Fitting an antibody to rat urinary protein 3

This site on rat urinary protein 3 poses a mixed chemical problem. Acidic loop residues, which are costly to take out of water, lie beside a tyrosine ring, a proline and a small hydrophobic patch. The binder here is an antibody Fv. Every structure and every verdict on binding below comes from calculation, not from experiment.

Target sequence: LQCFRCISFDSTGFCYVGRHICQTYPDEICAWVVVTTRDGKFVYGNQSCAECNATTVEHGSLIVSTNCCSATPFCNMVHR

Starting Fv: VH: QITLKESGPTLVKPTQTLTLTCTFSGFSLTEPLIEISWIRQPPGKALEWLASIEWNDDKDYNPSLKSRLTVTKDTSKNQVVLTMTNMDPVDTATYYCARTGRRSLRYWGQGTLVTVSS VL: DIQMTQSPSSLSTSVGDRVTITCRASQDIDYDIAWYQQKPGKAPKLLIYDLIILKSGVASRFSGSGSGTDFTFTISSLQPEDVATYFCQQAYELPLTFGQGTKLEIK

H: and L: mark heavy- and light-chain residues, unprefixed residues belong to the target, and numbering is sequential along each chain. Each round is compared with the parent sequence, meaning the best design so far.

Problem 1. L:Ile53, in CDR-L2, rests on Ser48. What does L:Ile53Val do?

Solution. Predicted affinity is higher, and the swap enters the parent sequence. Valine only grazes Ser48, Cys49 and Ala50, while H:Leu33 loses its packing against Tyr25. A smaller side chain may sit more easily against this strand.

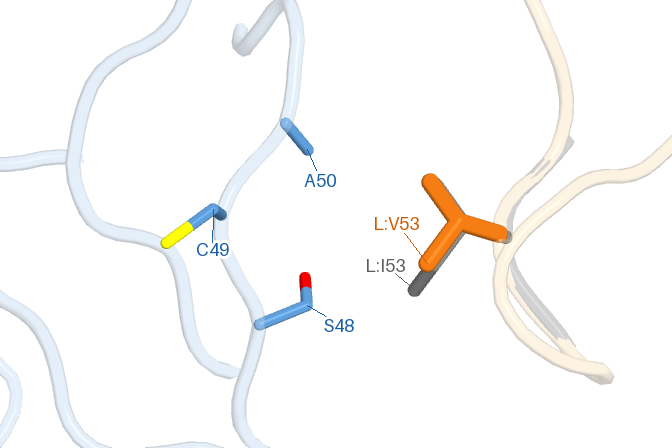
L:Ile53Val beside Ser48, Cys49 and Ala50, with the old side chain gray, the new one orange and target residues blue. The close-ups each come from a single predicted structure, whose polar contacts are dashed; only those that persist from model to model count as bonds in the text.

Problem 2. H:Ile34, in CDR-H1, lies against Pro26, and L:Val53 skims Ser48 through Ala50. How does H:Ile34Tyr/L:Val53Phe fare?

Solution. The calculation disfavors it, so it is dropped. The tyrosine meets Tyr25 and Pro26 and hydrogen-bonds to Asp27, and the phenylalanine reaches Arg5, Ile7 and Asn46 through Ser48. However, H:Arg99 and H:Thr100 lose their hydrogen bonds to Tyr25, suggesting that added bulk displaces CDR-H3.

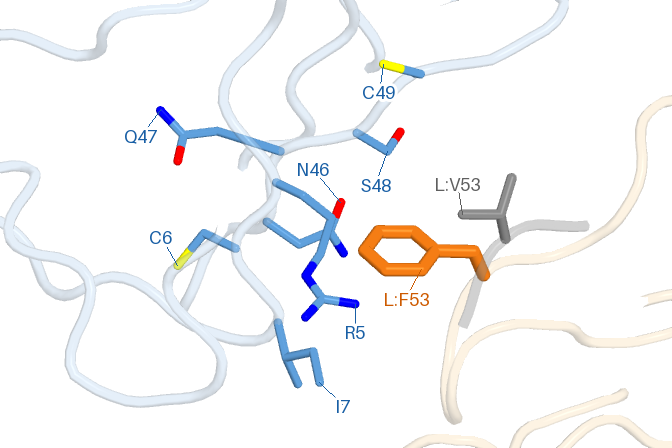
L:Val53Phe with Arg5 through Ile7 and Asn46 through Cys49.

Problem 3. L:Tyr92, in CDR-L3, has no lasting target contact. Does L:Tyr92Arg matter?

Solution. Predicted affinity is about the same, and the parent sequence stands. Arginine finds no partner either, which may be why.

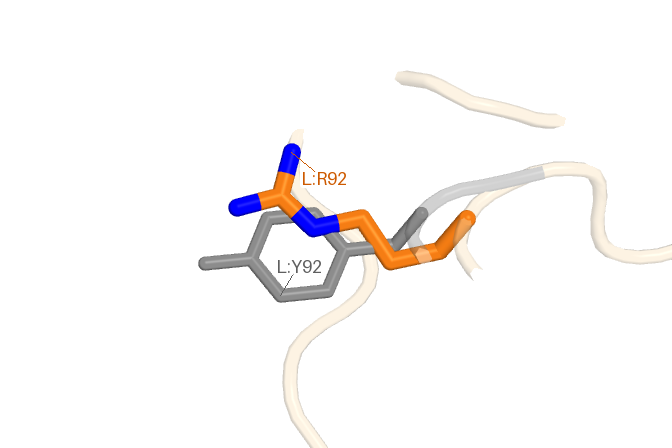
L:Tyr92Arg, with no target residue close enough to draw.

Problem 4. L:Ile33, in CDR-L1, does not engage the target. What follows from L:Ile33Leu?

Solution. The calculation is indifferent, and the swap is not kept. Leucine also stays off the target, although L:Ser60 now meets His59. Exchanging these isomers probably disturbs little.

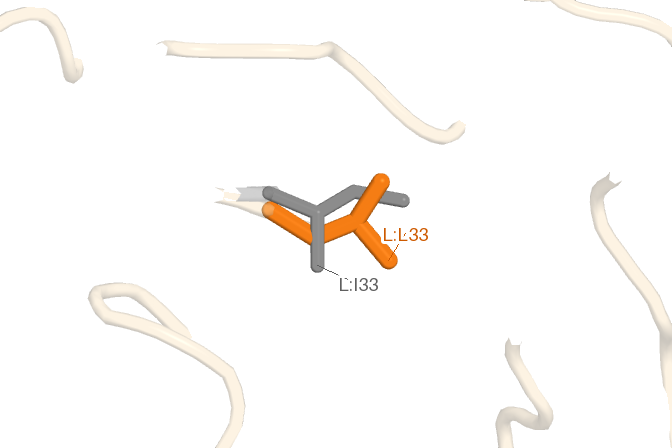
L:Ile33Leu, with no target residue in drawing range.

Problem 5. H:Arg102, in CDR-H3, forms a salt bridge with Glu28 and hydrogen-bonds to the backbones of Gln23 and Cys49. L:Tyr31, in CDR-L1, covers Ile7, Val17 and Gly18. What happens with H:Arg102Ser/L:Tyr31Lys?

Solution. Predicted affinity is far lower, and the pair is discarded. No reliable complex emerges. Serine cannot supply the charge pair, and lysine is a poor match for a nonpolar patch, so either could be responsible.

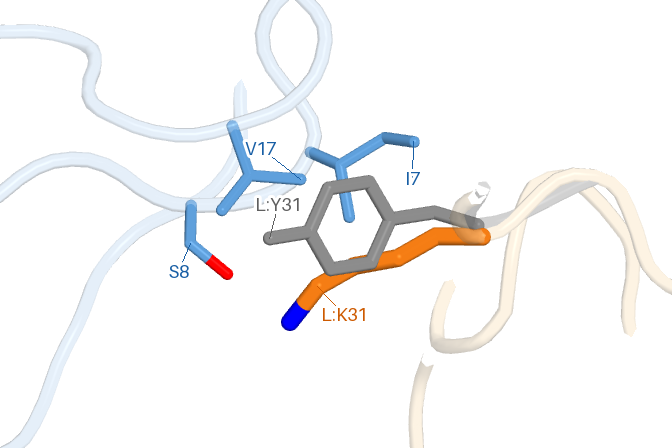
L:Tyr31Lys near Ile7, Ser8 and Val17, with the old binder laid onto the new pose.

Problem 6. Neither H:Glu31 in CDR-H1 nor L:Leu94 in CDR-L3 touches the target consistently. What comes of H:Glu31Thr/L:Leu94Asn?

Solution. The pair is slightly favored by the calculation and joins the parent sequence. Threonine brushes Pro26, and asparagine stays clear. Removing negative charge near an acidic loop may help, but neither swap is tested alone.

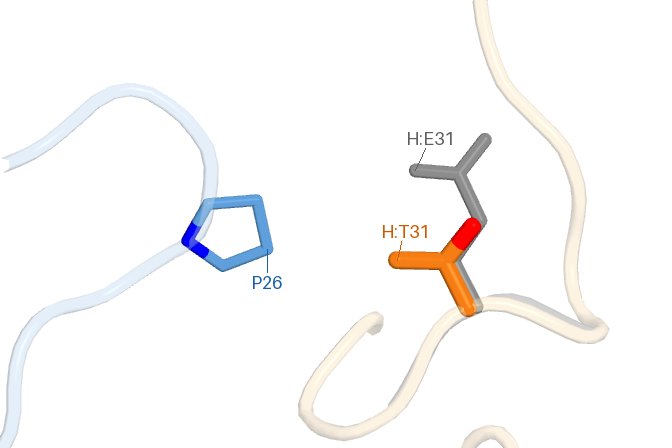
H:Glu31Thr beside Pro26.

Problem 7. In CDR-H3, H:Arg99 lies against Tyr25, hydrogen-bonds to it and pairs with Asp27, while H:Gly101 just reaches Tyr25. How does H:Arg99Phe/H:Gly101Glu compare?

Solution. It is strongly disfavored by the calculation and set aside. The antibody cannot be placed with confidence. Plausibly, removing a cation and adding an anion sets the loop against Asp27 and Glu28.

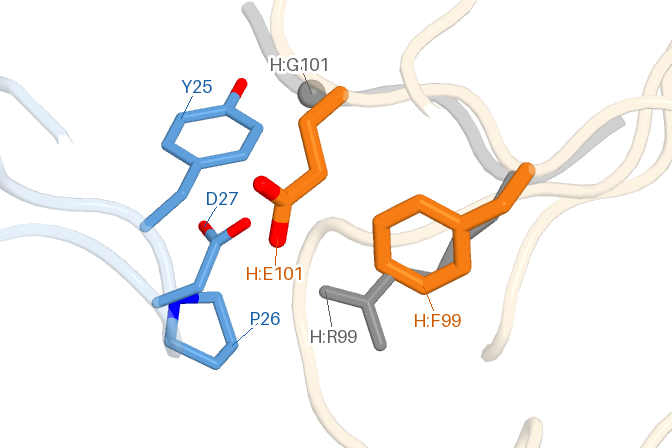
H:Arg99Phe/H:Gly101Glu with Tyr25, Pro26 and Asp27.

Problem 8. H:Leu29 in CDR-H1 and L:Glu93 in CDR-L3 lack stable target contacts. What does H:Leu29Met/L:Glu93Ser change?

Solution. Predicted affinity holds level, and neither swap is retained. Both new residues remain off the target. Contacts gained elsewhere, H:Thr31 with Pro26 and L:Arg61 with His59, apparently add little.

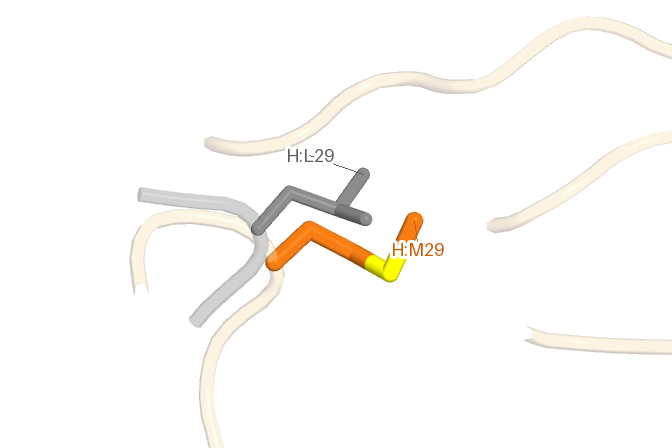
H:Leu29Met, with no target residue near enough to show.

Problem 9. H:Leu29 is off the interface, whereas L:Leu51, in CDR-L2, leans on Ile7. What about H:Leu29Met/L:Leu51Asn?

Solution. Much lower predicted affinity leaves the parent sequence in place. Methionine finds no partner, and asparagine scarcely reaches Ile7. Since the methionine is tolerated in round 8, the likelier cause is a polar amide replacing a hydrophobic contact.

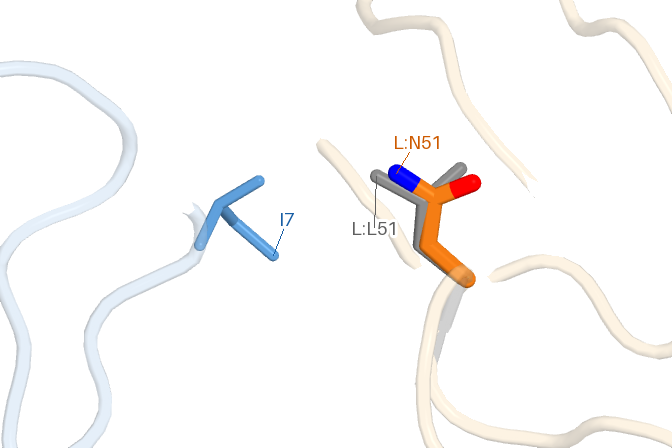
L:Leu51Asn beside Ile7.

Problem 10. H:Thr100, in CDR-H3, makes a backbone hydrogen bond to Tyr25. What is the effect of H:Thr100Val?

Solution. The calculation shows no real preference, so threonine stays. Valine has a similar shape and keeps the backbone bond, suggesting that the hydroxyl is dispensable.

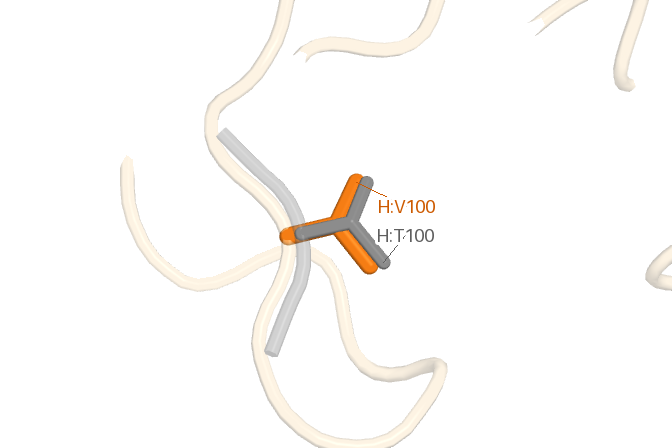
H:Thr100Val, shown without target residues.

Problem 11. H:Leu33, in CDR-H1, lightly touches Gln23 through Pro26, and L:Ile52, in CDR-L2, sits against Ile7 and Asn46. How does H:Leu33Gln/L:Ile52Val do?

Solution. Predicted affinity is lower, and both swaps are dropped. Glutamine hydrogen-bonds to the Thr24 backbone, while valine keeps Ile7 but loses Asn46. The lost packing, or the cost of desolvating glutamine, may outweigh the new bond.

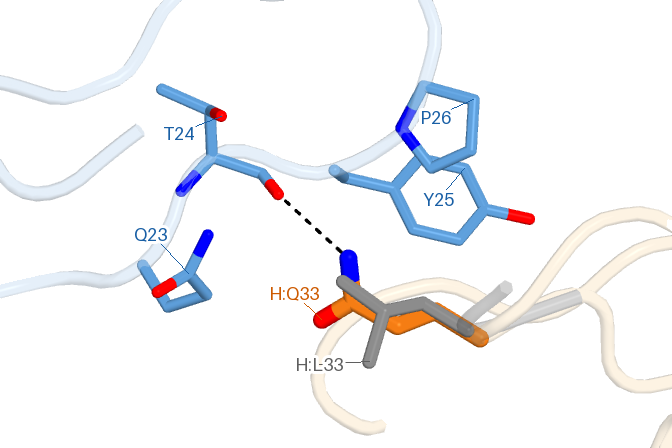
H:Leu33Gln with Gln23, Thr24, Tyr25 and Pro26.

Problem 12. H:Leu33 skims that same stretch, and L:Asp30, in CDR-L1, has no regular target partner. What results from H:Leu33Ile/L:Asp30Trp?

Solution. The calculation heavily disfavors the pair, which is not kept. Isoleucine presses on Tyr25 and Pro26, tryptophan meets His20, and L:Asp32 and L:Asp50 engage Arg5. Yet H:Arg99 loses its salt bridge with Asp27, a loss the new contacts may not repay.

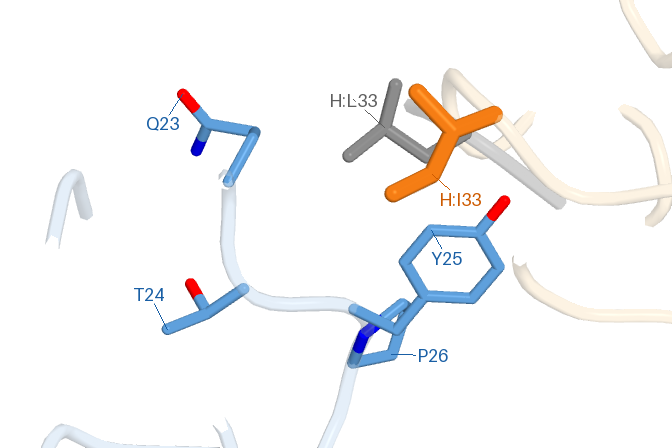
H:Leu33Ile with Gln23 through Pro26.

Problem 13. H:Leu29 and L:Tyr92 both lack persistent target contacts. What does H:Leu29Met/L:Tyr92Arg bring?

Solution. Predicted affinity is slightly higher, and this becomes the parent sequence. Neither new residue settles on the target, so the contacts do not explain the gain.

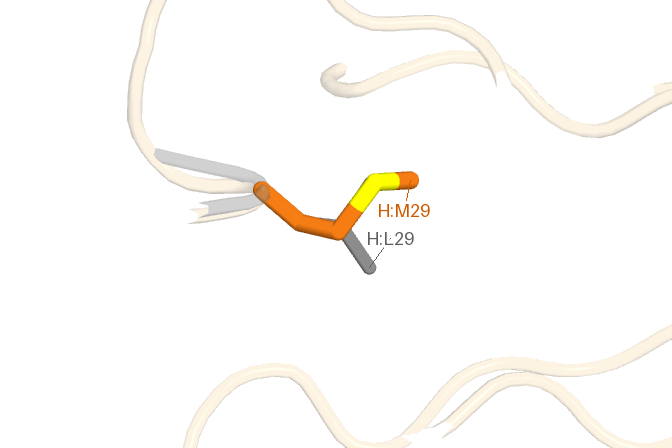
H:Leu29Met, with no target residue within drawing distance.

Problem 14. H:Arg102 holds Glu28 and the Gln23 backbone, and L:Ile52 contacts Ile7 and Asn46. How does H:Arg102Leu/L:Ile52Trp fare?

Solution. Predicted affinity is far lower, and the parent sequence is unchanged. The calculation finds no trustworthy arrangement. Leucine cannot pair with Glu28, and tryptophan may crowd the strands, but their effects cannot be separated.

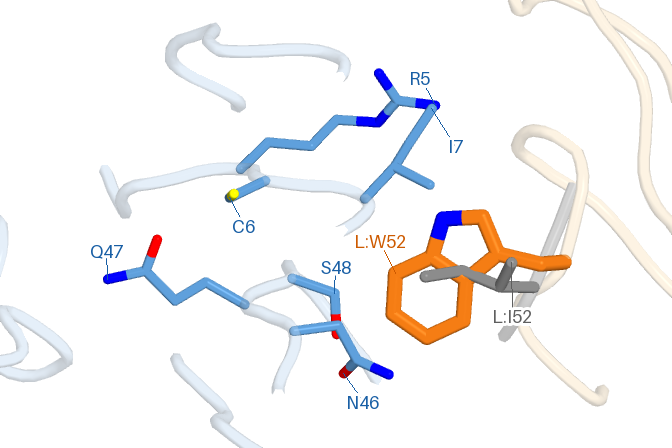
L:Ile52Trp with Arg5 through Ile7 and Asn46 through Ser48.

Problem 15. In CDR-H3, H:Gly101 grazes Tyr25 and H:Arg106 forms a salt bridge with Glu28. What does H:Gly101Leu/H:Arg106Gly do?

Solution. Strongly disfavored by the calculation, it is discarded. Leucine lies against Tyr25 and Glu28, glycine offers no salt bridge, and H:Arg99 and H:Thr100 lose their hydrogen bonds to Tyr25. Both lost charge and added bulk could unsettle the loop.

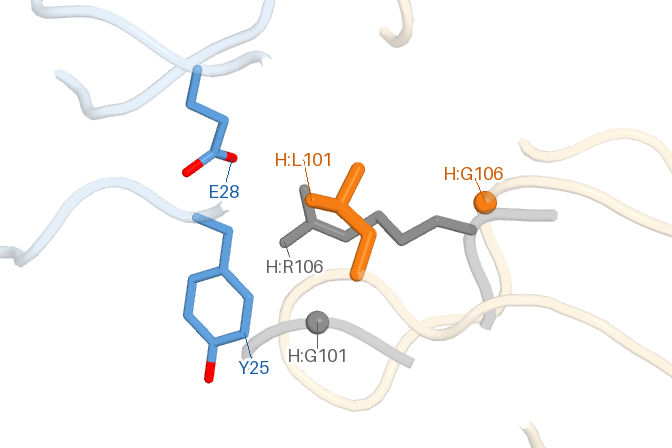
H:Gly101Leu/H:Arg106Gly with Tyr25 and Glu28.

The best design carries H:Leu29Met/H:Glu31Thr/L:Ile53Val/L:Tyr92Arg/L:Leu94Asn. Its predicted affinity is far higher than that of the starting Fv, and its interface is modelled with confidence.

Final Fv: VH: QITLKESGPTLVKPTQTLTLTCTFSGFSMTTPLIEISWIRQPPGKALEWLASIEWNDDKDYNPSLKSRLTVTKDTSKNQVVLTMTNMDPVDTATYYCARTGRRSLRYWGQGTLVTVSS VL: DIQMTQSPSSLSTSVGDRVTITCRASQDIDYDIAWYQQKPGKAPKLLIYDLIVLKSGVASRFSGSGSGTDFTFTISSLQPEDVATYFCQQARENPLTFGQGTKLEIK

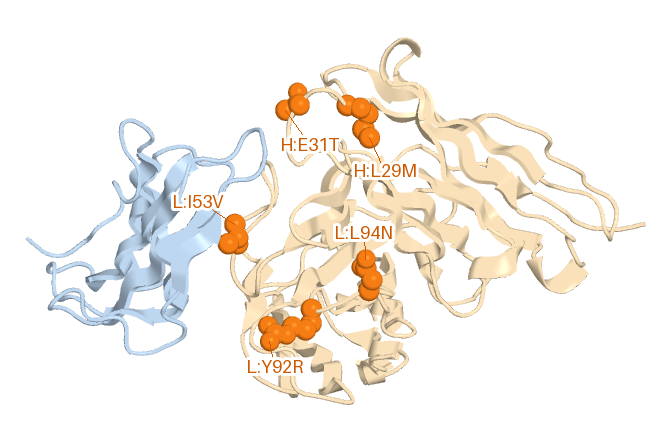
The whole final complex, with the target pale blue, the binder pale orange and side chains that differ from the start as orange spheres.

The predictions favor a positively charged CDR-H3 facing the acidic loop, with H:Arg99 at Asp27 and both H:Arg102 and H:Arg106 at Glu28. Every round that removes one of these arginines has far lower predicted affinity, though each includes a second swap. H:Arg99 and the H:Thr100 backbone also hydrogen-bond to Tyr25. Around them, L:Tyr49 bonds to Glu28, while H:Tyr107 and L:Lys55 meet Glu51.

For packing, the calculation favors the aromatic L:Tyr31 and the aliphatic L:Leu51 and L:Ile52 around Ile7, a compact L:Val53 against Ala50, and H:Leu33 and H:Ile34 on Tyr25 and Pro26. It argues against putting polar side chains on Ile7, taking positive charge out of CDR-H3, or adding bulk that gains contacts at the expense of the existing bonds to Tyr25 and Asp27.